Engineer: The target is glutathione peroxidase from an Actinomycetes bacterium.

Target sequence: MSIPNVELTMLNGSKANFADFAGKAILVVNVASRCGLTPQYEALEALQKKYGARGFTVLGVPSGQFMQELKANDDIAEYCSTTWGVTFPMTEKTPVNGRGRHALYKELVKTKDSMGLAGPIMWNFEKFLVLPNGKIHRFRPQTQPDAPEIVALIEANLAS

Starting minibinder: QYDFEKMANPFTEEDKQQIMKYIEEDEEDAMASGEESPEEVRRVFRVYFSFIRDPYLYNNRKR

Here is the predicted structure of the unmutated complex.
């Protein structure tokens, strides 16, 4: 219910709304195809497979703002699908910092991490776990998607 | 595990300037909002500028 009502354009061009994920635990991750952190896609997909039928989803948000993403959405889709077998939802290539940043990120960046630091996205693969009760947890790029603290929060907030 | 310094540091100076421009816009907006003191805004944003300036020597220092 407290999930932001913001429009999304998905990687395939279809329209959605972030509120469509209401009731789920949502792991929102900004991503980039040429980043050295792309092996994290494997763990993200593993989470999707393990929890996806139990009130959880990953939401991948490609961004070129750290100069490590492909130019075209079709190339991003092909890379994610063929290299990492990604099945979780992905948005179109999206700005996450600066004045043109997507409305979702205007809200997310208000979240403090475990060190008490809010503010802009620091790098590719920054993570926000949006819980069904509206609480948001922020994890910096080097934290693995399947880190014990992330998994514990997901499991505590599943539908089953 | 990947070496974060290598993964974070393929930037040209031009790329760094563009990334910093986005962060500068966010700092300006944070200053204008009045939600935080100017001192707190500067302190927070120095963390981001320091990271982008030299990410291969990145330090995950506590606040």
């Amino acid at each position: 219910m407290s999930i932001p009502n913001v429009e999304l354009t998905m990687l395939n061009g279809s329209k959605a709304n972030f509120a469509d994920f209401a009731g789920k635990a949502i792991l929102v991750v900004n991503v980039a195809s040429r980043c050295g952190l792309t092996p994290q896609y494997e763990a993200l997909e593993a989470l999707q497979k393990k929890y996806g039928a139990r009130g959880f989803t990953v939401l991948g948000v490609p961004s070129g703002q750290f100069m490590q993403e492909l130019k075209a959405n079709d190339d991003i889709a092909e890379y994610c699908s063929t290299t990492w077998g990604v099945t979780f939802p992905m948005t179109e290539k999206t700005p996450v910092n600066g004045r043109g940043r997507h409305a979702l990120y205007k809200e997310l960046v208000k979240t403090k991490d475990s060190m008490g630091l809010a503010g802009p996205i620091m790098w590719n693969f920054e993570k926000f776990l949006v819980l069904p009760n509206g609480k948001i947890h922020r994890f910096r790029p080097q934290t693995q998607p399947d880190a014990p603290e992330i998994v514990a929060l997901i499991e505590a907030n599943l539908a089953s | 595990q990947y070496d974060f310094e290598k993964m974070a540091n393929p930037f040209t100076e031009e790329d760094k300037q563009q990334i910093m421009k986005y962060i500068e816009e966010d700092e300006e907006d944070a200053m204008a909002s009045g939600e935080e003191s100017p001192e707190e805004v500067r302190r927070v944003f120095r963390v981001y500028f320091s990271f982008i300036r030299d990410p291969y020597l990145y330090n995950n220092r506590k606040r």

Analyst: All structures and binding effects here are computational predictions, not experimental measurements.

Engineer: The first trial changes the binder by Pro10Glu in the opening loop, with Gln18Lys and Ile23Leu in helix 1. Is predicted binding stronger or weaker?

Analyst: Stronger, so this becomes the current lead. Lys18 still lies against target Met67, Leu23 keeps a hydrophobic contact with target Pro120, and position 10 still has no steady partner. These contacts don't explain the gain.

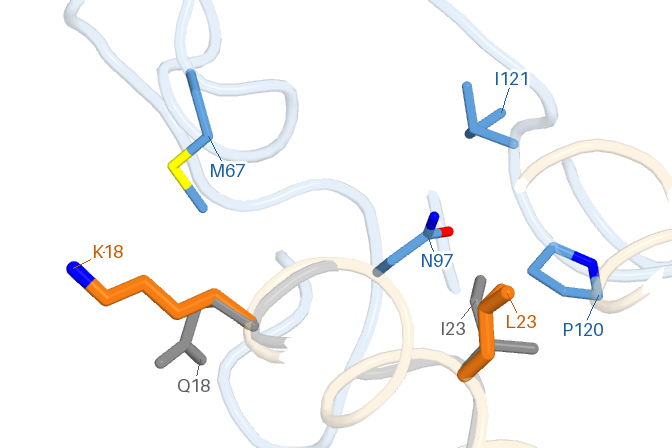
Ile23Leu and Gln18Lys near target Pro120 and Met67, with old side chains gray, new ones orange and target residues blue. Each close-up shows one of several predicted models, with close polar atoms joined by dashes; some don't hold up in repeat predictions, and the text doesn't count them.

Engineer: Are Phe11Ala in the loop, with Phe45Tyr and Val47Asn in helix 2, a predicted improvement or regression?

Analyst: A regression. Tyr45 still meets target Pro120, but small Ala11 and polar Asn47 nearly lose target Trp123 and Leu117, respectively. Reduced hydrophobic packing may be responsible.

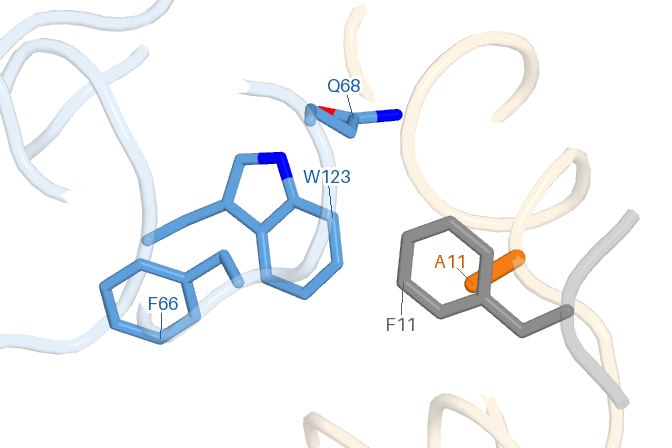
Phe11Ala near target Phe66, Gln68 and Trp123.

Engineer: Is Asp26Ser, in helix 1, expected to outperform the current lead?

Analyst: Yes, and it carries forward. Serine keeps the hydrogen bond to target Gly98's backbone. Its salt bridge with target Arg101 goes, but binder Asp29 forms one instead, perhaps making that charge dispensable.

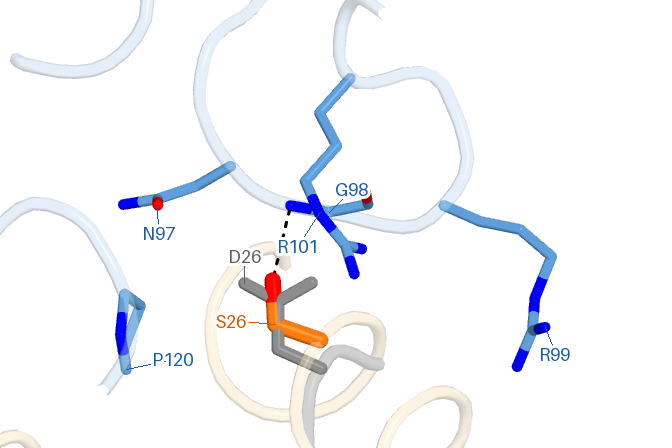
Asp26Ser near target Gly98 and Arg101.

Engineer: Which way do Tyr2Phe and Met7Ile in the loop, with Tyr22Met in helix 1, move predicted binding?

Analyst: Sharply downward, leaving no reliable pose. In the current lead, Tyr2 touches target Leu37, Met7 meets target Trp123, and Tyr22 covers target Gln65, Asn97 and Gly98. Any of these fits might be disturbed.

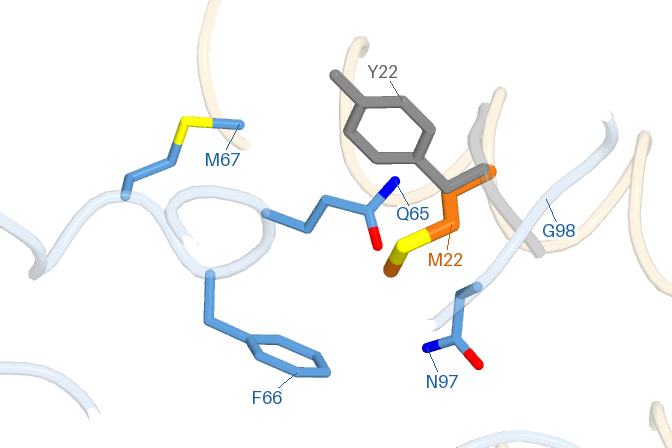
Tyr22Met near target Gln65, Asn97 and Gly98.

Engineer: Tell me if Glu25Ala in helix 1, with Glu35Tyr in the following loop, compromises predicted binding.

Analyst: Yes, severely; the binder cannot be placed confidently. Glu25 normally hydrogen-bonds to target Arg99's backbone, while Glu35 pairs with target Lys110. Losing acids beside these basic residues plausibly hurts.

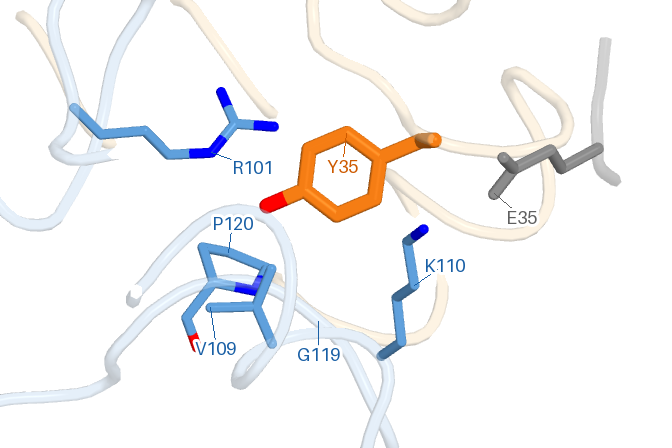
Glu35Tyr near target Lys110, laid onto the earlier design's pose.

Engineer: How is modelled binding affected by Phe11Ala with Tyr22Phe and Glu28Gln?

Analyst: Very negatively, with no dependable pose. The substitutions remove the ring against target Trp123, the hydroxyl of the tyrosine beside target Asn97, and a helix 1 charge paired with target Arg99. Their effects can't be separated.

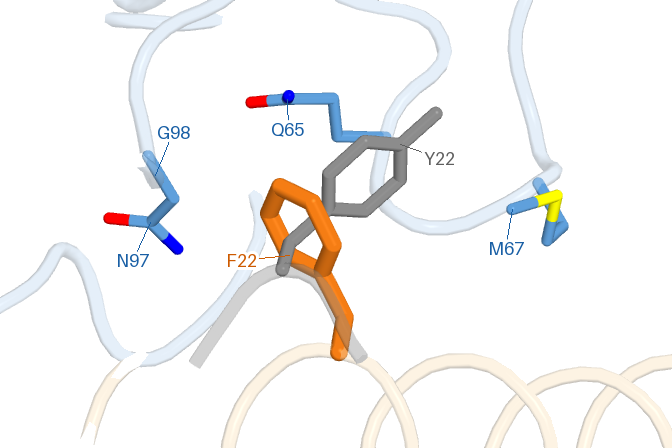
Tyr22Phe near target Gln65, Asn97 and Gly98.

Engineer: Does Ser26Asp, with Pro55Met in helix 2, give a stronger or weaker predicted binder?

Analyst: Stronger, and it becomes the current lead. Asp26 keeps the bond to target Gly98, regains target Arg101 and touches target Pro120. Met55 reaches target Trp123, where proline made no steady contact. Since serine alone outperformed aspartate, methionine is a plausible contributor, though it isn't tested separately.

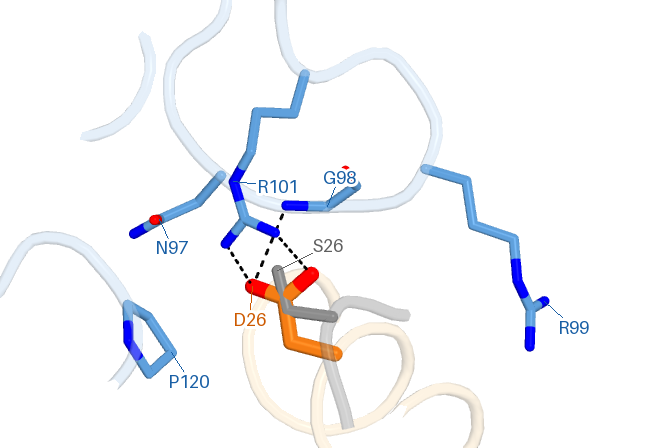
Ser26Asp near target Gly98, Arg101 and Pro120.

Engineer: Do Phe49Asp and Asn59Met, both in helix 2, improve or worsen predicted binding?

Analyst: They worsen it. Neither position steadily touches the target before or after, so any effect is probably indirect. The opening loop's contacts rearrange, and binder Tyr48 loses target Leu117.

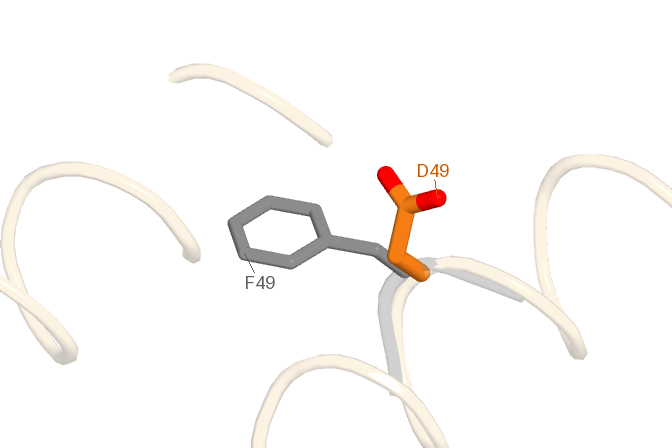
Phe49Asp, with no target residue close enough to draw.

Engineer: Is it correct that the loop substitutions Ala8Val, Asn9Ile and Phe11Leu beat the current lead in the predictions?

Analyst: No, they perform on par and aren't kept. Val8 stays on target Trp123, which Leu11 only grazes. Ile9 trades a hydrogen bond to target Gln68 for packing against target Cys35 and Gly36, so gains and losses may cancel.

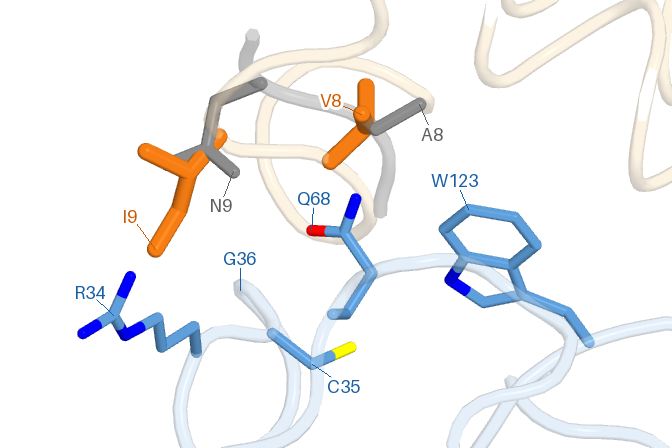
Asn9Ile and Ala8Val near target Cys35, Gly36, Gln68 and Trp123.

Engineer: In what direction do Glu10Pro, Asp29Glu and Phe51Met move expected binding?

Analyst: Downward. Pro10 only brushes target Gln68. In helix 1, the longer Glu29 loses the salt bridge with target Arg99. In helix 2, Met51 keeps target Met122 but loses Trp123, suggesting a ring spans them better.

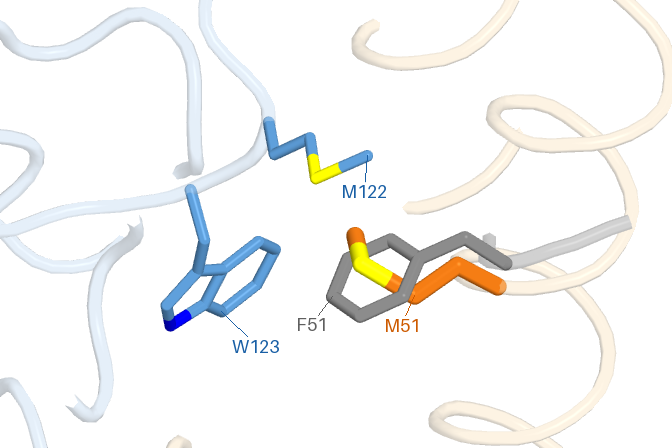
Phe51Met near target Met122 and Trp123.

Engineer: Do Glu28Leu, Asp29Pro and Tyr48Met compromise modelled binding?

Analyst: Yes, badly, and no convincing pose remains. Both acids pairing with target Arg99 disappear, and proline may distort helix 1. Tyr48, in helix 2, lies along target Leu117, Gly119, Pro120 and Met122, hydrogen-bonding to Arg140 and the backbones of Ala118 and Pro120. Methionine has neither its ring nor its hydroxyl.

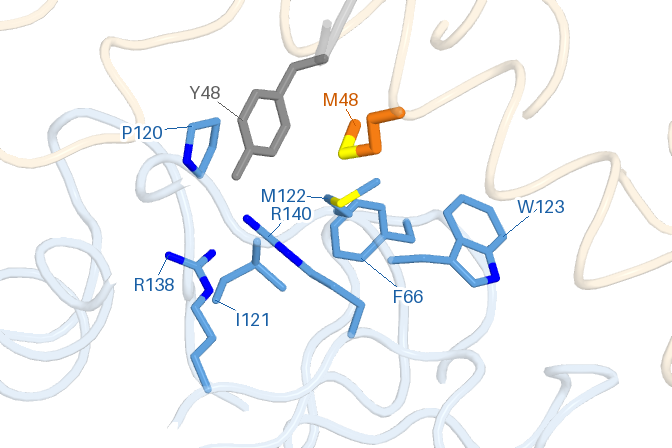
Tyr48Met near target Pro120, Met122 and Arg140.

Engineer: How is predicted binding affected by Met7Phe with Glu25Lys?

Analyst: It falls steeply, and the pose becomes uncertain. Flexible Met7 fits among target Leu37, Trp123 and Pro141, where a rigid ring might crowd. Lys25 would put positive charge beside target Arg99. Either could matter.

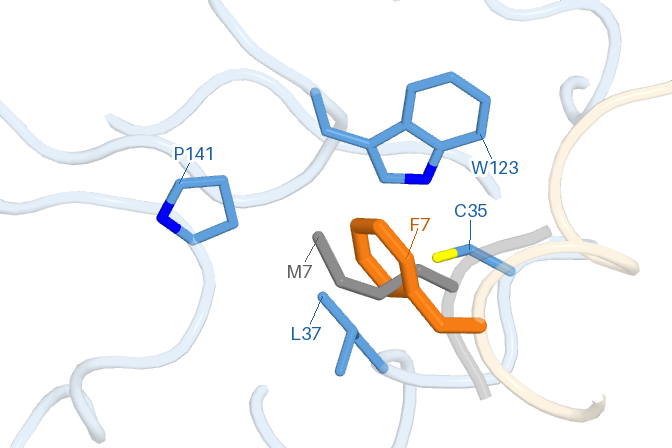
Met7Phe near target Leu37, Trp123 and Pro141, laid onto the earlier design's pose.

Engineer: With Lys6Phe in the loop and Tyr22Asn, is predicted binding stronger or weaker?

Analyst: Weaker. Position 6's backbone hydrogen bond moves from target Gly36 to Leu37. The shorter Asn22 keeps target Asn97 and Gly98 but loses Gln65, possibly covering too little surface.

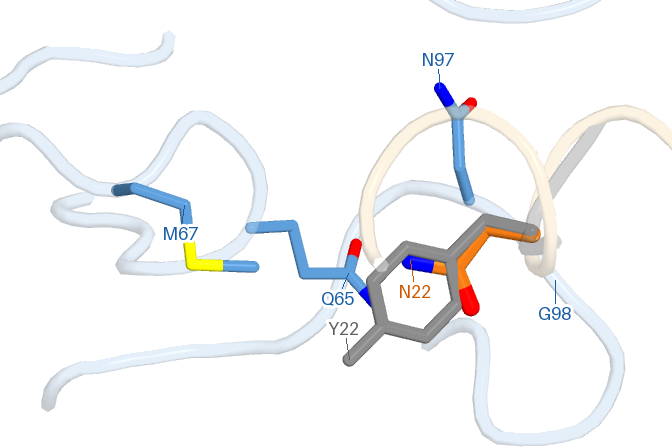
Tyr22Asn near target Gln65, Asn97 and Gly98.

Engineer: Are Asp26Tyr, Phe45Tyr and Val47Leu a predicted improvement or regression?

Analyst: A large regression, with a shifted pose. Tyr26 rests on target Gly119 and Pro120, abandoning the bonds to Gly98 and Arg101, and Tyr45 loses steady contact. Leu47 packs against target Met115, Leu117 and Met122, evidently without compensating.

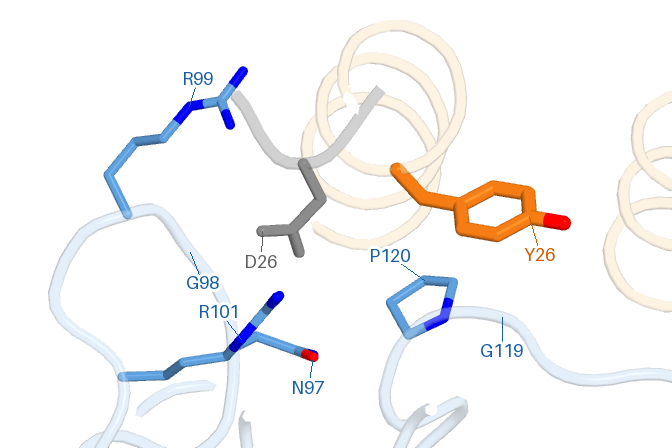
Asp26Tyr near target Gly98, Arg101, Gly119 and Pro120.

Engineer: Are Glu25Tyr and Asp26Glu expected to outperform the current lead?

Analyst: No, they fall far short, with no trustworthy pose. Tyrosine removes the acid beside target Arg99. Glu26 keeps its charge, but may be too long for the bond to target Gly98 that aspartate and serine both make.

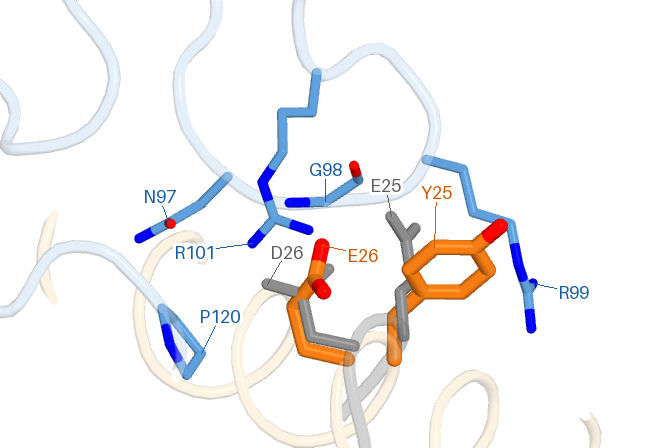
Asp26Glu and Glu25Tyr near target Gly98, Arg99 and Arg101, laid onto the earlier design's pose.

Engineer: Which way does Ala8Val alone move predicted binding?

Analyst: Downward. Valine still touches target Trp123, but binder Met7 loses its backbone hydrogen bond to target Gln68. The branched side chain may displace the loop, a cost perhaps offset earlier by Asn9Ile and Phe11Leu.

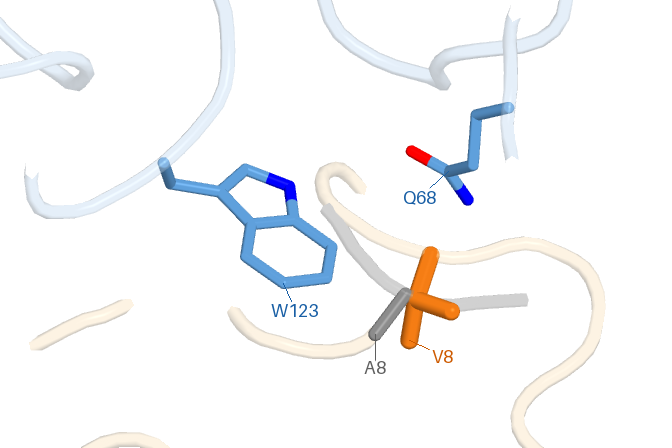
Ala8Val near target Gln68 and Trp123.

Engineer: Which design is best overall?

Analyst: The one carrying Pro10Glu, Gln18Lys, Ile23Leu and Pro55Met. It has a confidently modelled interface and is predicted to bind far better than the start.

Final sequence: QYDFEKMANEFTEEDKQKIMKYLEEDEEDAMASGEESPEEVRRVFRVYFSFIRDMYLYNNRKR

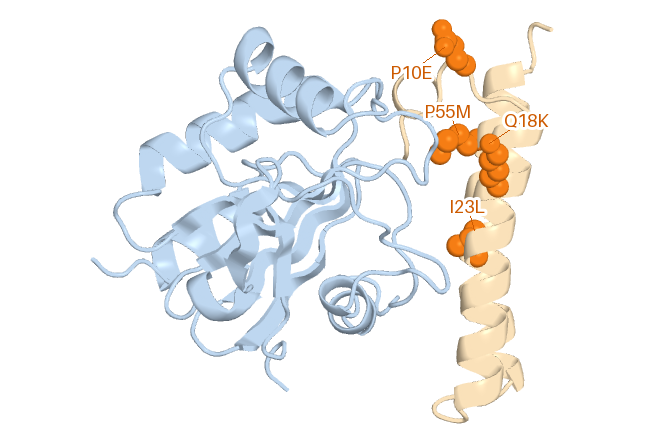
The final complex, with the target pale blue, the binder pale orange and changed side chains as orange spheres.

Engineer: What does this target want from a binder?

Analyst: The predictions favor hydrophobic cover around target Trp123, from binder Met7, a small Ala8, Phe11, Ile19, Phe51, Ile52 and Met55. Binder Leu23 and Phe45 cover target Pro120, and Tyr48 adds both a ring and hydrogen bonds there. By target Gly98, Arg99 and Arg101, they favor binder Tyr22, acids at 25, 28 and 29, and a short hydrogen-bonding residue at 26.

They disfavor removing those acids or aromatic rings, and adding bulk at 7, 8 or 26. Most of this evidence comes from combined substitutions, so the individual preferences remain inferences.